# Mutating a nanobody against a Sphingomonas thioesterase

A glutamate on one strand of the acyl-CoA thioesterase from Sphingomonas sp. sits amid a cluster of nanobody side chains. Beside it lies a helix bearing leucines and an arginine, and together they form the site explored here.

The target sequence is: MTEAPPDRAPDIRVTVMAADANPYGTAFVGWLFGQMALAGGSLASRLTGKRAPVVAADGFKFLAPVDVGDELSVWAEVAGEGKTSLTIATQAWKRDRHGESVARVAEGQFVFVGVDQ

The starting nanobody, numbered sequentially along its chain, is: QVQLVESGGGLVQAGGSLRLSCAASERTDSINAMGWFRQAPGKEREFVAAIDLDDGSTDYADSVKGRFTISRDNNKNTISLQMNSLKPEDTAVYYCAASKGRIQLSEIRAFLHWGQGTQVTVSS

Predicted complex (target, then binder):
């Protein structure tokens, strides 16, 4: 069975542009991490109805390079919970610019805390 | 881990009533929300009703408002769903769900803990 991304719409879908890349044409890991944080934060805020700042990030692995022109997609899902916190697992996938070939490129978890008004 | 055990499902004629119960394995202070979701054959799991165990607030799907009532039983780790005026379209597997976090009650993706489900069948 071929590994595949989640069977639902990603939380973020974006094309990697030259401004996002290092001089060698691959995305900066910081930019990729940022996309994953945005996806996790958007979900955390939606599920709590509150501002949900990040307080931790754990277990990040960067599994493959992402090139300029690749389509990056990020999925977020709840992986754990405390009374005021959510642990959100994120996974990032790329699709080759010229086809349907996909690969998982990163994964990791964030902890978000919902802030009362 | 939180374990959820549903009971009270069954077969009932249209217009009838059923009461579902769900018991959680952990004390109320480790669970902040509980609720009910349902899935009919060929359809997506959908929100039915939920209760915030801290402040007692409730939320209901529009399709069940006025007919279903969610409550916390004396045990505090048990919730009930009183289902009145049942219709054939209420036929589904009903799942108990719980969240340890403070979440918006209708958000299915916020619930990490799920029961095995109980069948409710409403005959016409």
């Amino acid at each position: 069975m071929t590994e595949a991304p989640p069977d639902r719409a990603p939380d973020i879908r974006v094309t990697v542009m030259a401004a996002d890349a290092n001089p060698y044409g691959t995305a900066f890991v910081g930019w990729l991490f940022g996309q994953m944080a945005l996806a996790g934060g958007s979900l955390a805020s939606r599920l709590t109805g509150k501002r949900a700042p990040v307080v931790a990030a754990d277990g990040f692995k960067f599994l493959a390079p992402v090139d300029v022109g690749d389509e990056l997609s990020v999925w977020a899902e709840v992986a754990g919970e405390g009374k005021t916190s959510l642990t959100i697992a994120t996974q990032a996938w790329k699709r080759d610019r010229h086809g349907e070939s996909v690969a998982r490129v990163a994964e990791g978890q964030f902890v978000f805390v919902g802030v009362d008004q | 881990q939180v374990q959820l055990v549903e009971s009270g499902g069954g077969l009932v004629q249209a217009g009838g009533s059923l009461r579902l119960s769900c018991a959680a394995s952990e004390r109320t202070d480790s669970i902040n929300a509980m609720g009910w979701f349902r899935q009919a054959p060929g359809k997506e799991r959908e929100f039915v009703a939920a209760i915030d165990l801290d402040d007692g607030s409730t939320d209901y799907a529009d399709s069940v408002k006025g007919r279903f009532t969610i409550s916390r039983d004396n045990n505090k780790n048990t919730i009930s769903l009183q289902m009145n005026s049942l219709k054939p379209e209420d036929t589904a597997v009903y799942y108990c769900a719980a969240s340890k976090g403070r979440i918006q009650l209708s958000e299915i993706r916020a619930f990490l803990h799920w029961g095995q489900g109980t069948q409710v069948t409403v005959s016409s």

Every structure is predicted, and each mutation's effect is inferred from the modelled interface rather than measured.

The nanobody mostly uses its CDR3 loop. Its S99, K100 and H113 hydrogen-bond to that glutamate, the target's E81, while its Q104, E107, R109 and A110 meet the helix around target L47. Each mutant changes one nanobody residue and is compared with the reference, the best design so far, which is initially the starting sequence.

## H113F

What happens when CDR3's H113 becomes phenylalanine? The modelled interaction gets much weaker. Histidine hydrogen-bonds to target E81, and the mutant cannot be placed reliably. Phenylalanine keeps a ring but has no polar atoms, so the lost bond is a likely contributor.

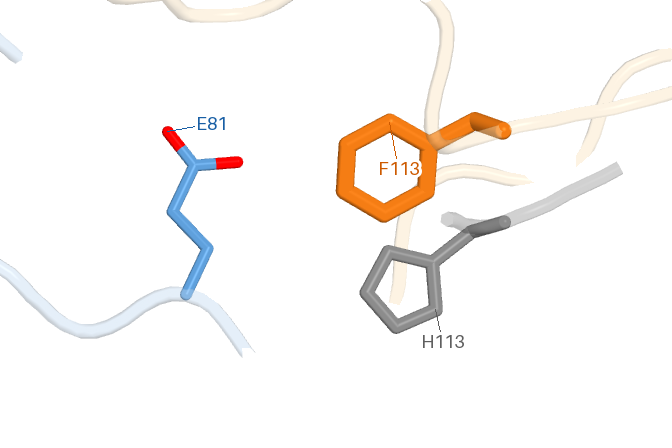
H113F near target E81, with the old side chain in gray, the new one in orange and target residues in blue. Throughout, dashed lines are the polar contacts of just the one model drawn; the text follows the consensus of the predictions, so the two can differ.

## Q104L

How does leucine fare in place of Q104? It is predicted to impair binding severely. Glutamine rests against target T48 and G49, hydrogen-bonds to the backbone of R46, and shares a backbone hydrogen bond with L47. The mutant's position is uncertain, but a branched hydrocarbon seems ill suited to the exposed backbone at a helix end.

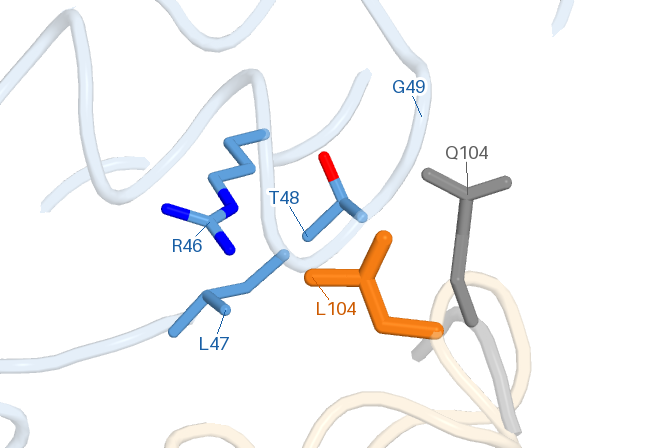
Q104L laid onto the earlier design's pose, with target R46, L47, T48 and G49.

## H113Q

What about glutamine at 113? The modelled interface deteriorates. Glutamine could in principle replace histidine's hydrogen bond to target E81, yet no dependable pose emerges. With both a nonpolar ring and a flexible amide falling short, histidine's combination of shape and polarity may be what counts.

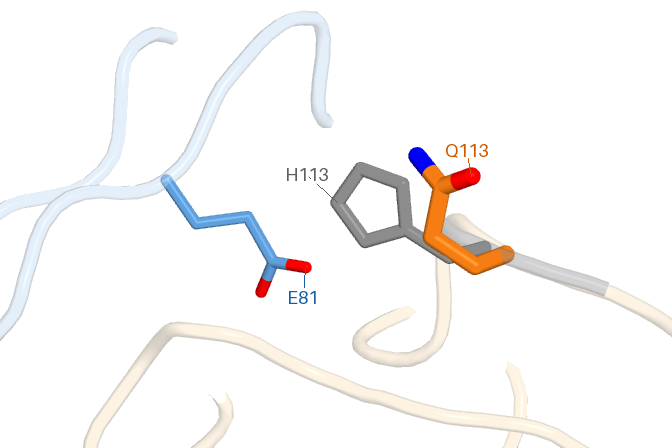
H113Q beside target E81.

## R109N

What does R109N do? Predicted binding suffers badly. This CDR3 arginine lies along target L43 and L47, forms a salt bridge with D11 and hydrogen-bonds to the backbone of A76, despite the nearby positive charges of R8 and R46. The mutant has no clear placement, and short, neutral asparagine probably lacks the reach and charge for that job.

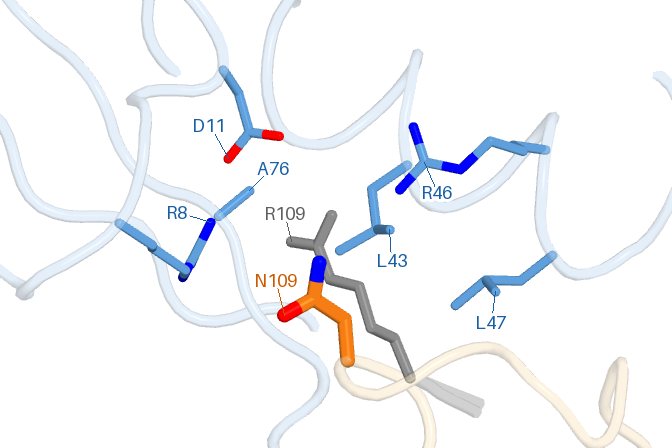
R109N with target R8, D11, L43, R46, L47 and A76.

## Q104H

How does histidine do at 104? The modelled interaction weakens. Glutamine's contacts along target R46 to G49 give way to an unresolved pose. Histidine is polar, but its rigid ring may not follow the helix end as glutamine does.

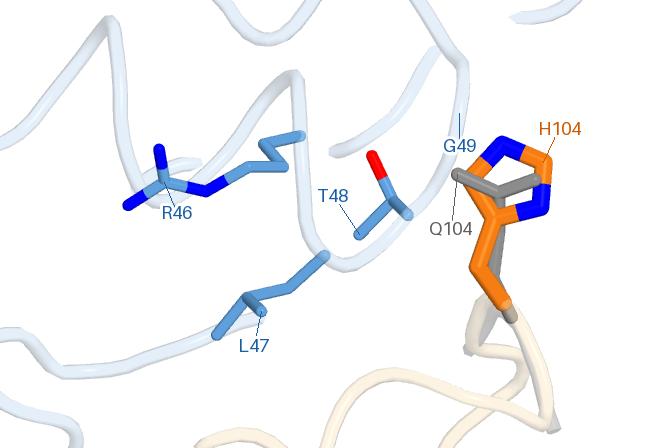
Q104H with target R46, L47, T48 and G49.

## E107P

What if E107 becomes proline? The modelled interface deteriorates sharply. The glutamate leans on target R46 and L47 and makes a salt bridge with R46, whereas the mutant cannot be positioned with confidence. Proline both removes the charge and constrains the CDR3 backbone, and either could be responsible.

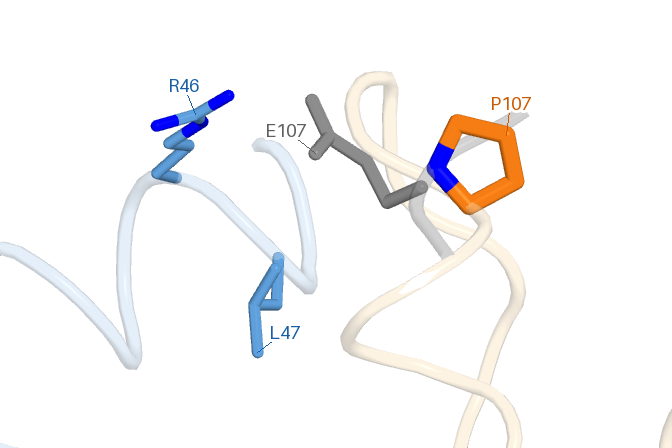
E107P overlaid on the earlier design's pose, with target R46 and L47.

## I103Q

What follows from replacing I103 with glutamine? The mutation is predicted to impair binding greatly. Isoleucine only grazes target L47 and T48, and the mutant yields no trustworthy pose. Such light contact does not explain the loss, though isoleucine might help hold CDR3 in shape.

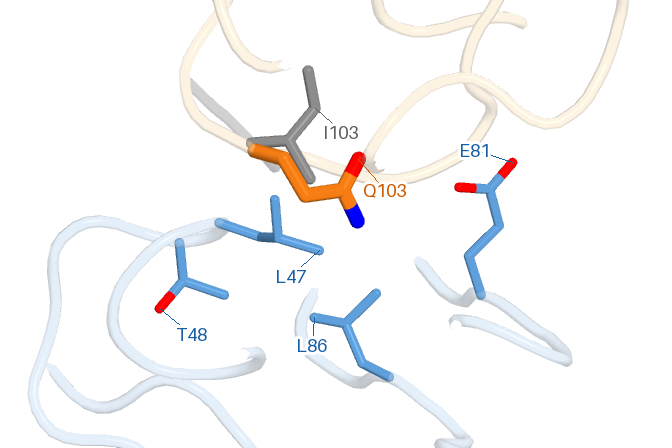
I103Q with target L47, T48, E81 and L86.

## L112H

How does L112H compare with the reference? The modelled interaction is far weaker. This CDR3 leucine lies over V78, G80 and E81 on the target's strand, and with histidine the docking becomes uncertain. Glycine leaves the strand's backbone exposed, and a nonpolar leucine probably covers that patch better than a polar ring.

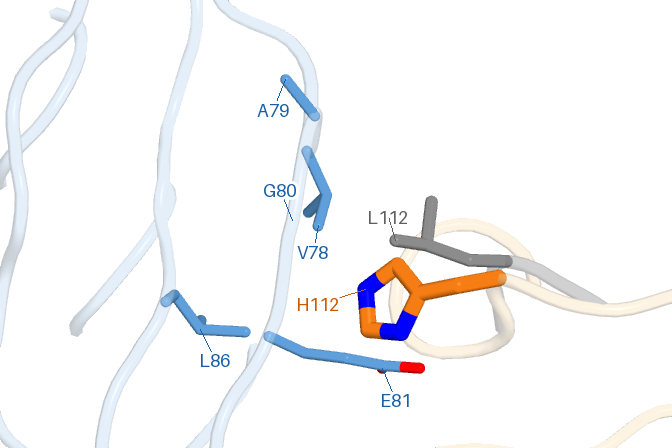
L112H laid onto the earlier design's pose, with target V78, A79, G80, E81 and L86.

## Q104T

What does threonine do at 104? It is predicted to impair binding. Threonine keeps the hydrogen bonds to the backbones of target R46 and L47 and adds one to that of G49, but loses glutamine's packing against T48 and G49. Alongside leucine and histidine, this suggests that the position needs a close fit as well as polarity.

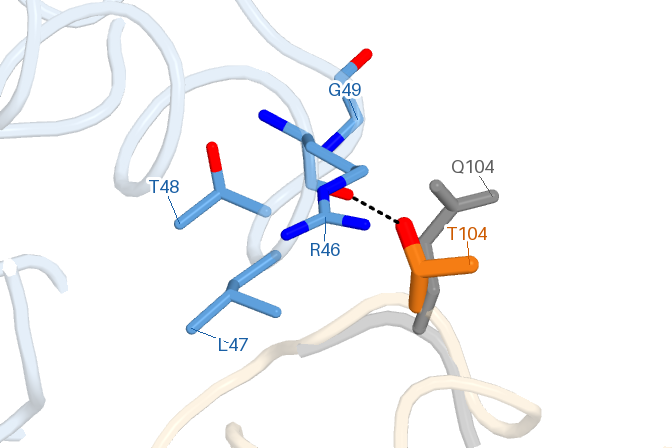
Q104T with target R46, L47, T48 and G49.

## L112K

And lysine at 112? The modelled interface gets much worse. Leucine's contact with target V78, G80 and E81 is replaced by no well-defined arrangement. A positive charge near E81 might look attractive, but it apparently cannot substitute for compact nonpolar packing.

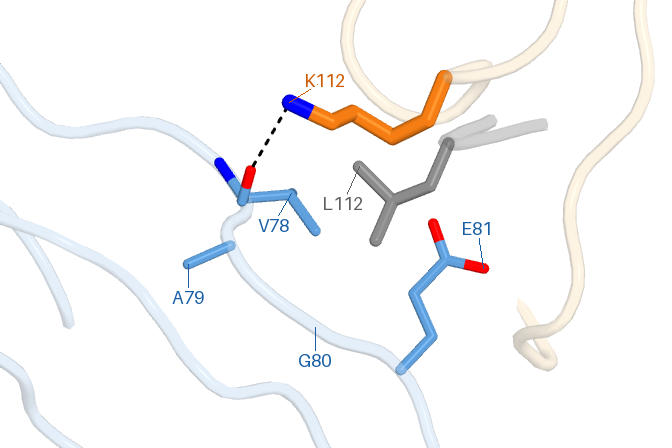
L112K with target V78, A79, G80 and E81.

## L112R

What does arginine bring to the same position? Predicted binding declines. Arginine still covers target V78, G80 and E81 and also reaches A79, but forms no salt bridge with E81. The contacts alone do not explain the decline, although all the replacements here fit a preference for a nonpolar side chain.

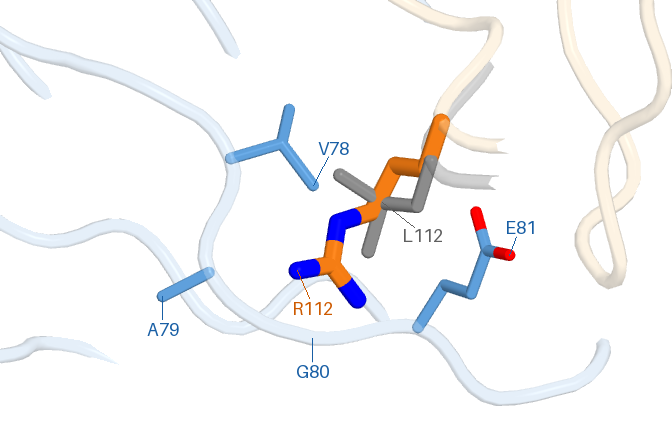
L112R with target V78, A79, G80 and E81.

## R102N

What happens when R102 becomes asparagine? The modelled interaction gets stronger. This CDR3 arginine shares a backbone hydrogen bond with target K83, but puts its positive charge close to K50. Asparagine keeps the bond and drops the charge, so relief of repulsion is the likely gain. R102N is carried forward in the new reference.

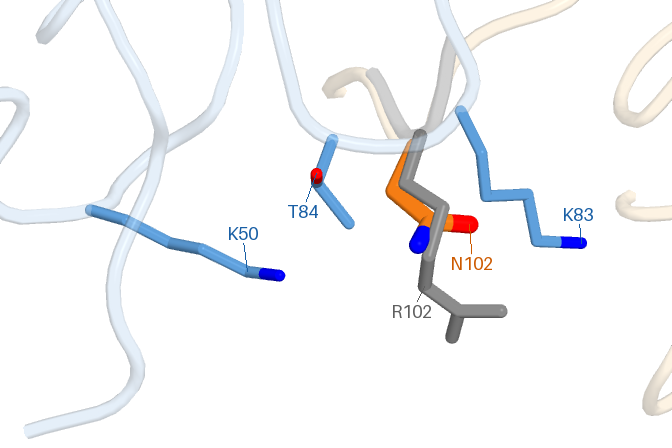
R102N with target K50, K83 and T84.

## A110F

How does phenylalanine fare in place of A110? The modelled interface deteriorates markedly. This CDR3 alanine sits against target L47, and the mutant finds no reliable pose. Although leucine is a natural partner for nonpolar groups, there may be no room for a ring.

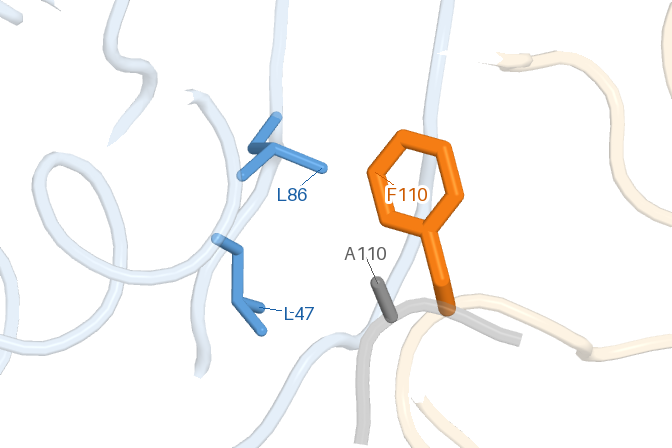
A110F with target L47 and L86.

## A110M

What about methionine there? It too is predicted to impair binding heavily. Where alanine touches target L47, the methionine mutant's placement is unclear. A flexible chain doing as poorly as a rigid ring points to size as the problem.

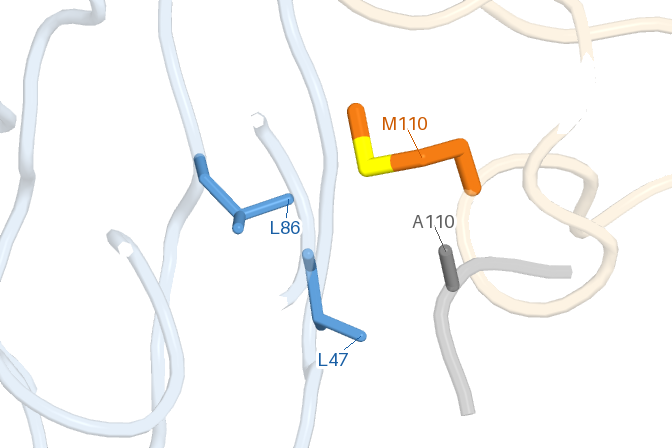
A110M with target L47 and L86.

## Q104T, revisited

How does Q104T behave with N102 present? Again the modelled interaction gets weaker. Threonine keeps the backbone bond with target L47 and gains a hydrogen bond to the backbone of G49. It gives up glutamine's bond to R46 and its packing on L47, T48 and G49. Lost packing, common to both threonine mutants, is the more consistent explanation.

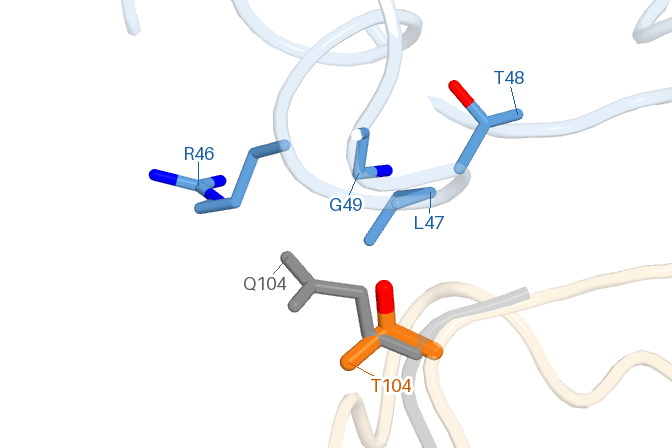
Q104T with target R46, L47, T48 and G49.

## R109Y

What does tyrosine do at 109? Predicted binding falls steeply. Arginine links target D11 and A76 while lying on L43 and L47, and the mutant has no convincing pose. Tyrosine offers bulk and a hydroxyl but, like asparagine, cannot form the salt bridge with D11, which may be the shared weakness.

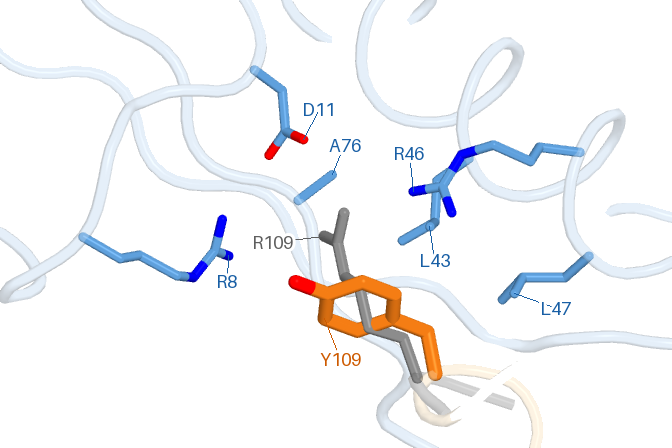
R109Y with target R8, D11, L43, R46, L47 and A76.

## F111Y

What comes of adding a hydroxyl to CDR3's F111? The modelled interface improves. Neither phenylalanine nor tyrosine makes lasting contact with the target, and the nanobody's Q104 loses its hydrogen bond to the backbone of target R46. The contacts do not account for the gain, which may come from the loop's own conformation. F111Y joins R102N in the reference.

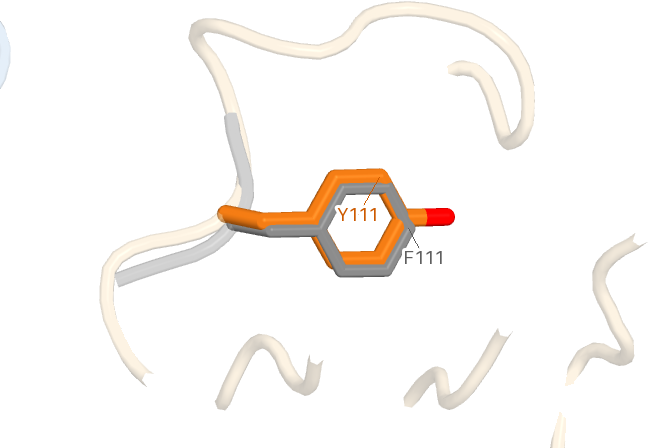
F111Y, with no target residue close enough to be drawn.

## G101A

What if CDR3's G101 becomes alanine? The mutation is predicted to improve binding. Glycine brushes target E81, G82 and K83, and alanine extends that light contact to S85 and L86, while the nanobody's N32 and N102 stop packing against K83. The methyl group may fill a small gap or stiffen the loop. G101A is kept.

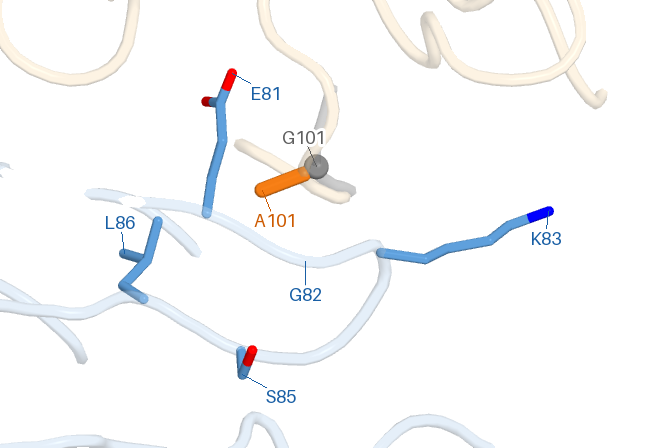
G101A with target E81, G82, K83, S85 and L86.

## The resulting design

The best design overall combines G101A, R102N and F111Y. Its modelled interaction is much stronger than that of the starting nanobody, and its interface is predicted with confidence.

Its sequence is: QVQLVESGGGLVQAGGSLRLSCAASERTDSINAMGWFRQAPGKEREFVAAIDLDDGSTDYADSVKGRFTISRDNNKNTISLQMNSLKPEDTAVYYCAASKANIQLSEIRAYLHWGQGTQVTVSS

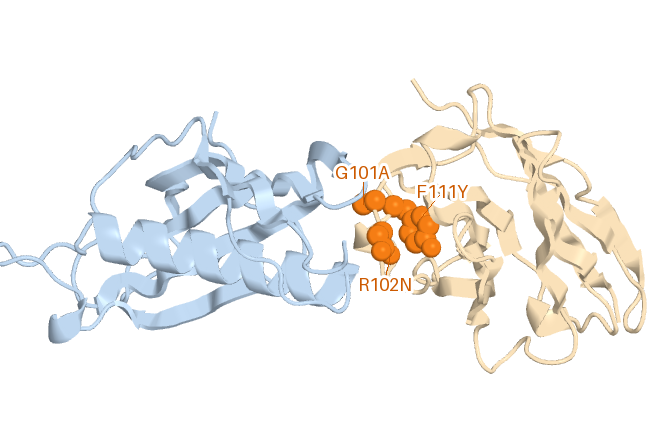
The final complex, with the target in pale blue, the nanobody in pale orange and side chains that differ from the start as orange spheres.

## What this target wants

The predictions favor a CDR3 that spans the target's helix and neighbouring strand. On the helix side, they favor glutamine at nanobody position 104 to fit along target L47 to G49, glutamate at 107 to pair with R46, a long, positive arginine at 109 to reach D11, and a small alanine at 110 against L47.

On the strand side, they favor nonpolar leucine at 112 over target V78 and G80, and histidine at 113 to hydrogen-bond with E81, supported by the unmutated S99 and K100. Neutral asparagine is preferred to arginine at 102, near target K50. Alanine at 101, isoleucine at 103 and tyrosine at 111 are also favored, despite little or no direct contact.

The changes to avoid, by these predictions, are bulk at 110, polar or charged groups at 112, proline at 107, and substitutions that give up the fit of Q104, the salt bridge of R109 or the polar ring of H113.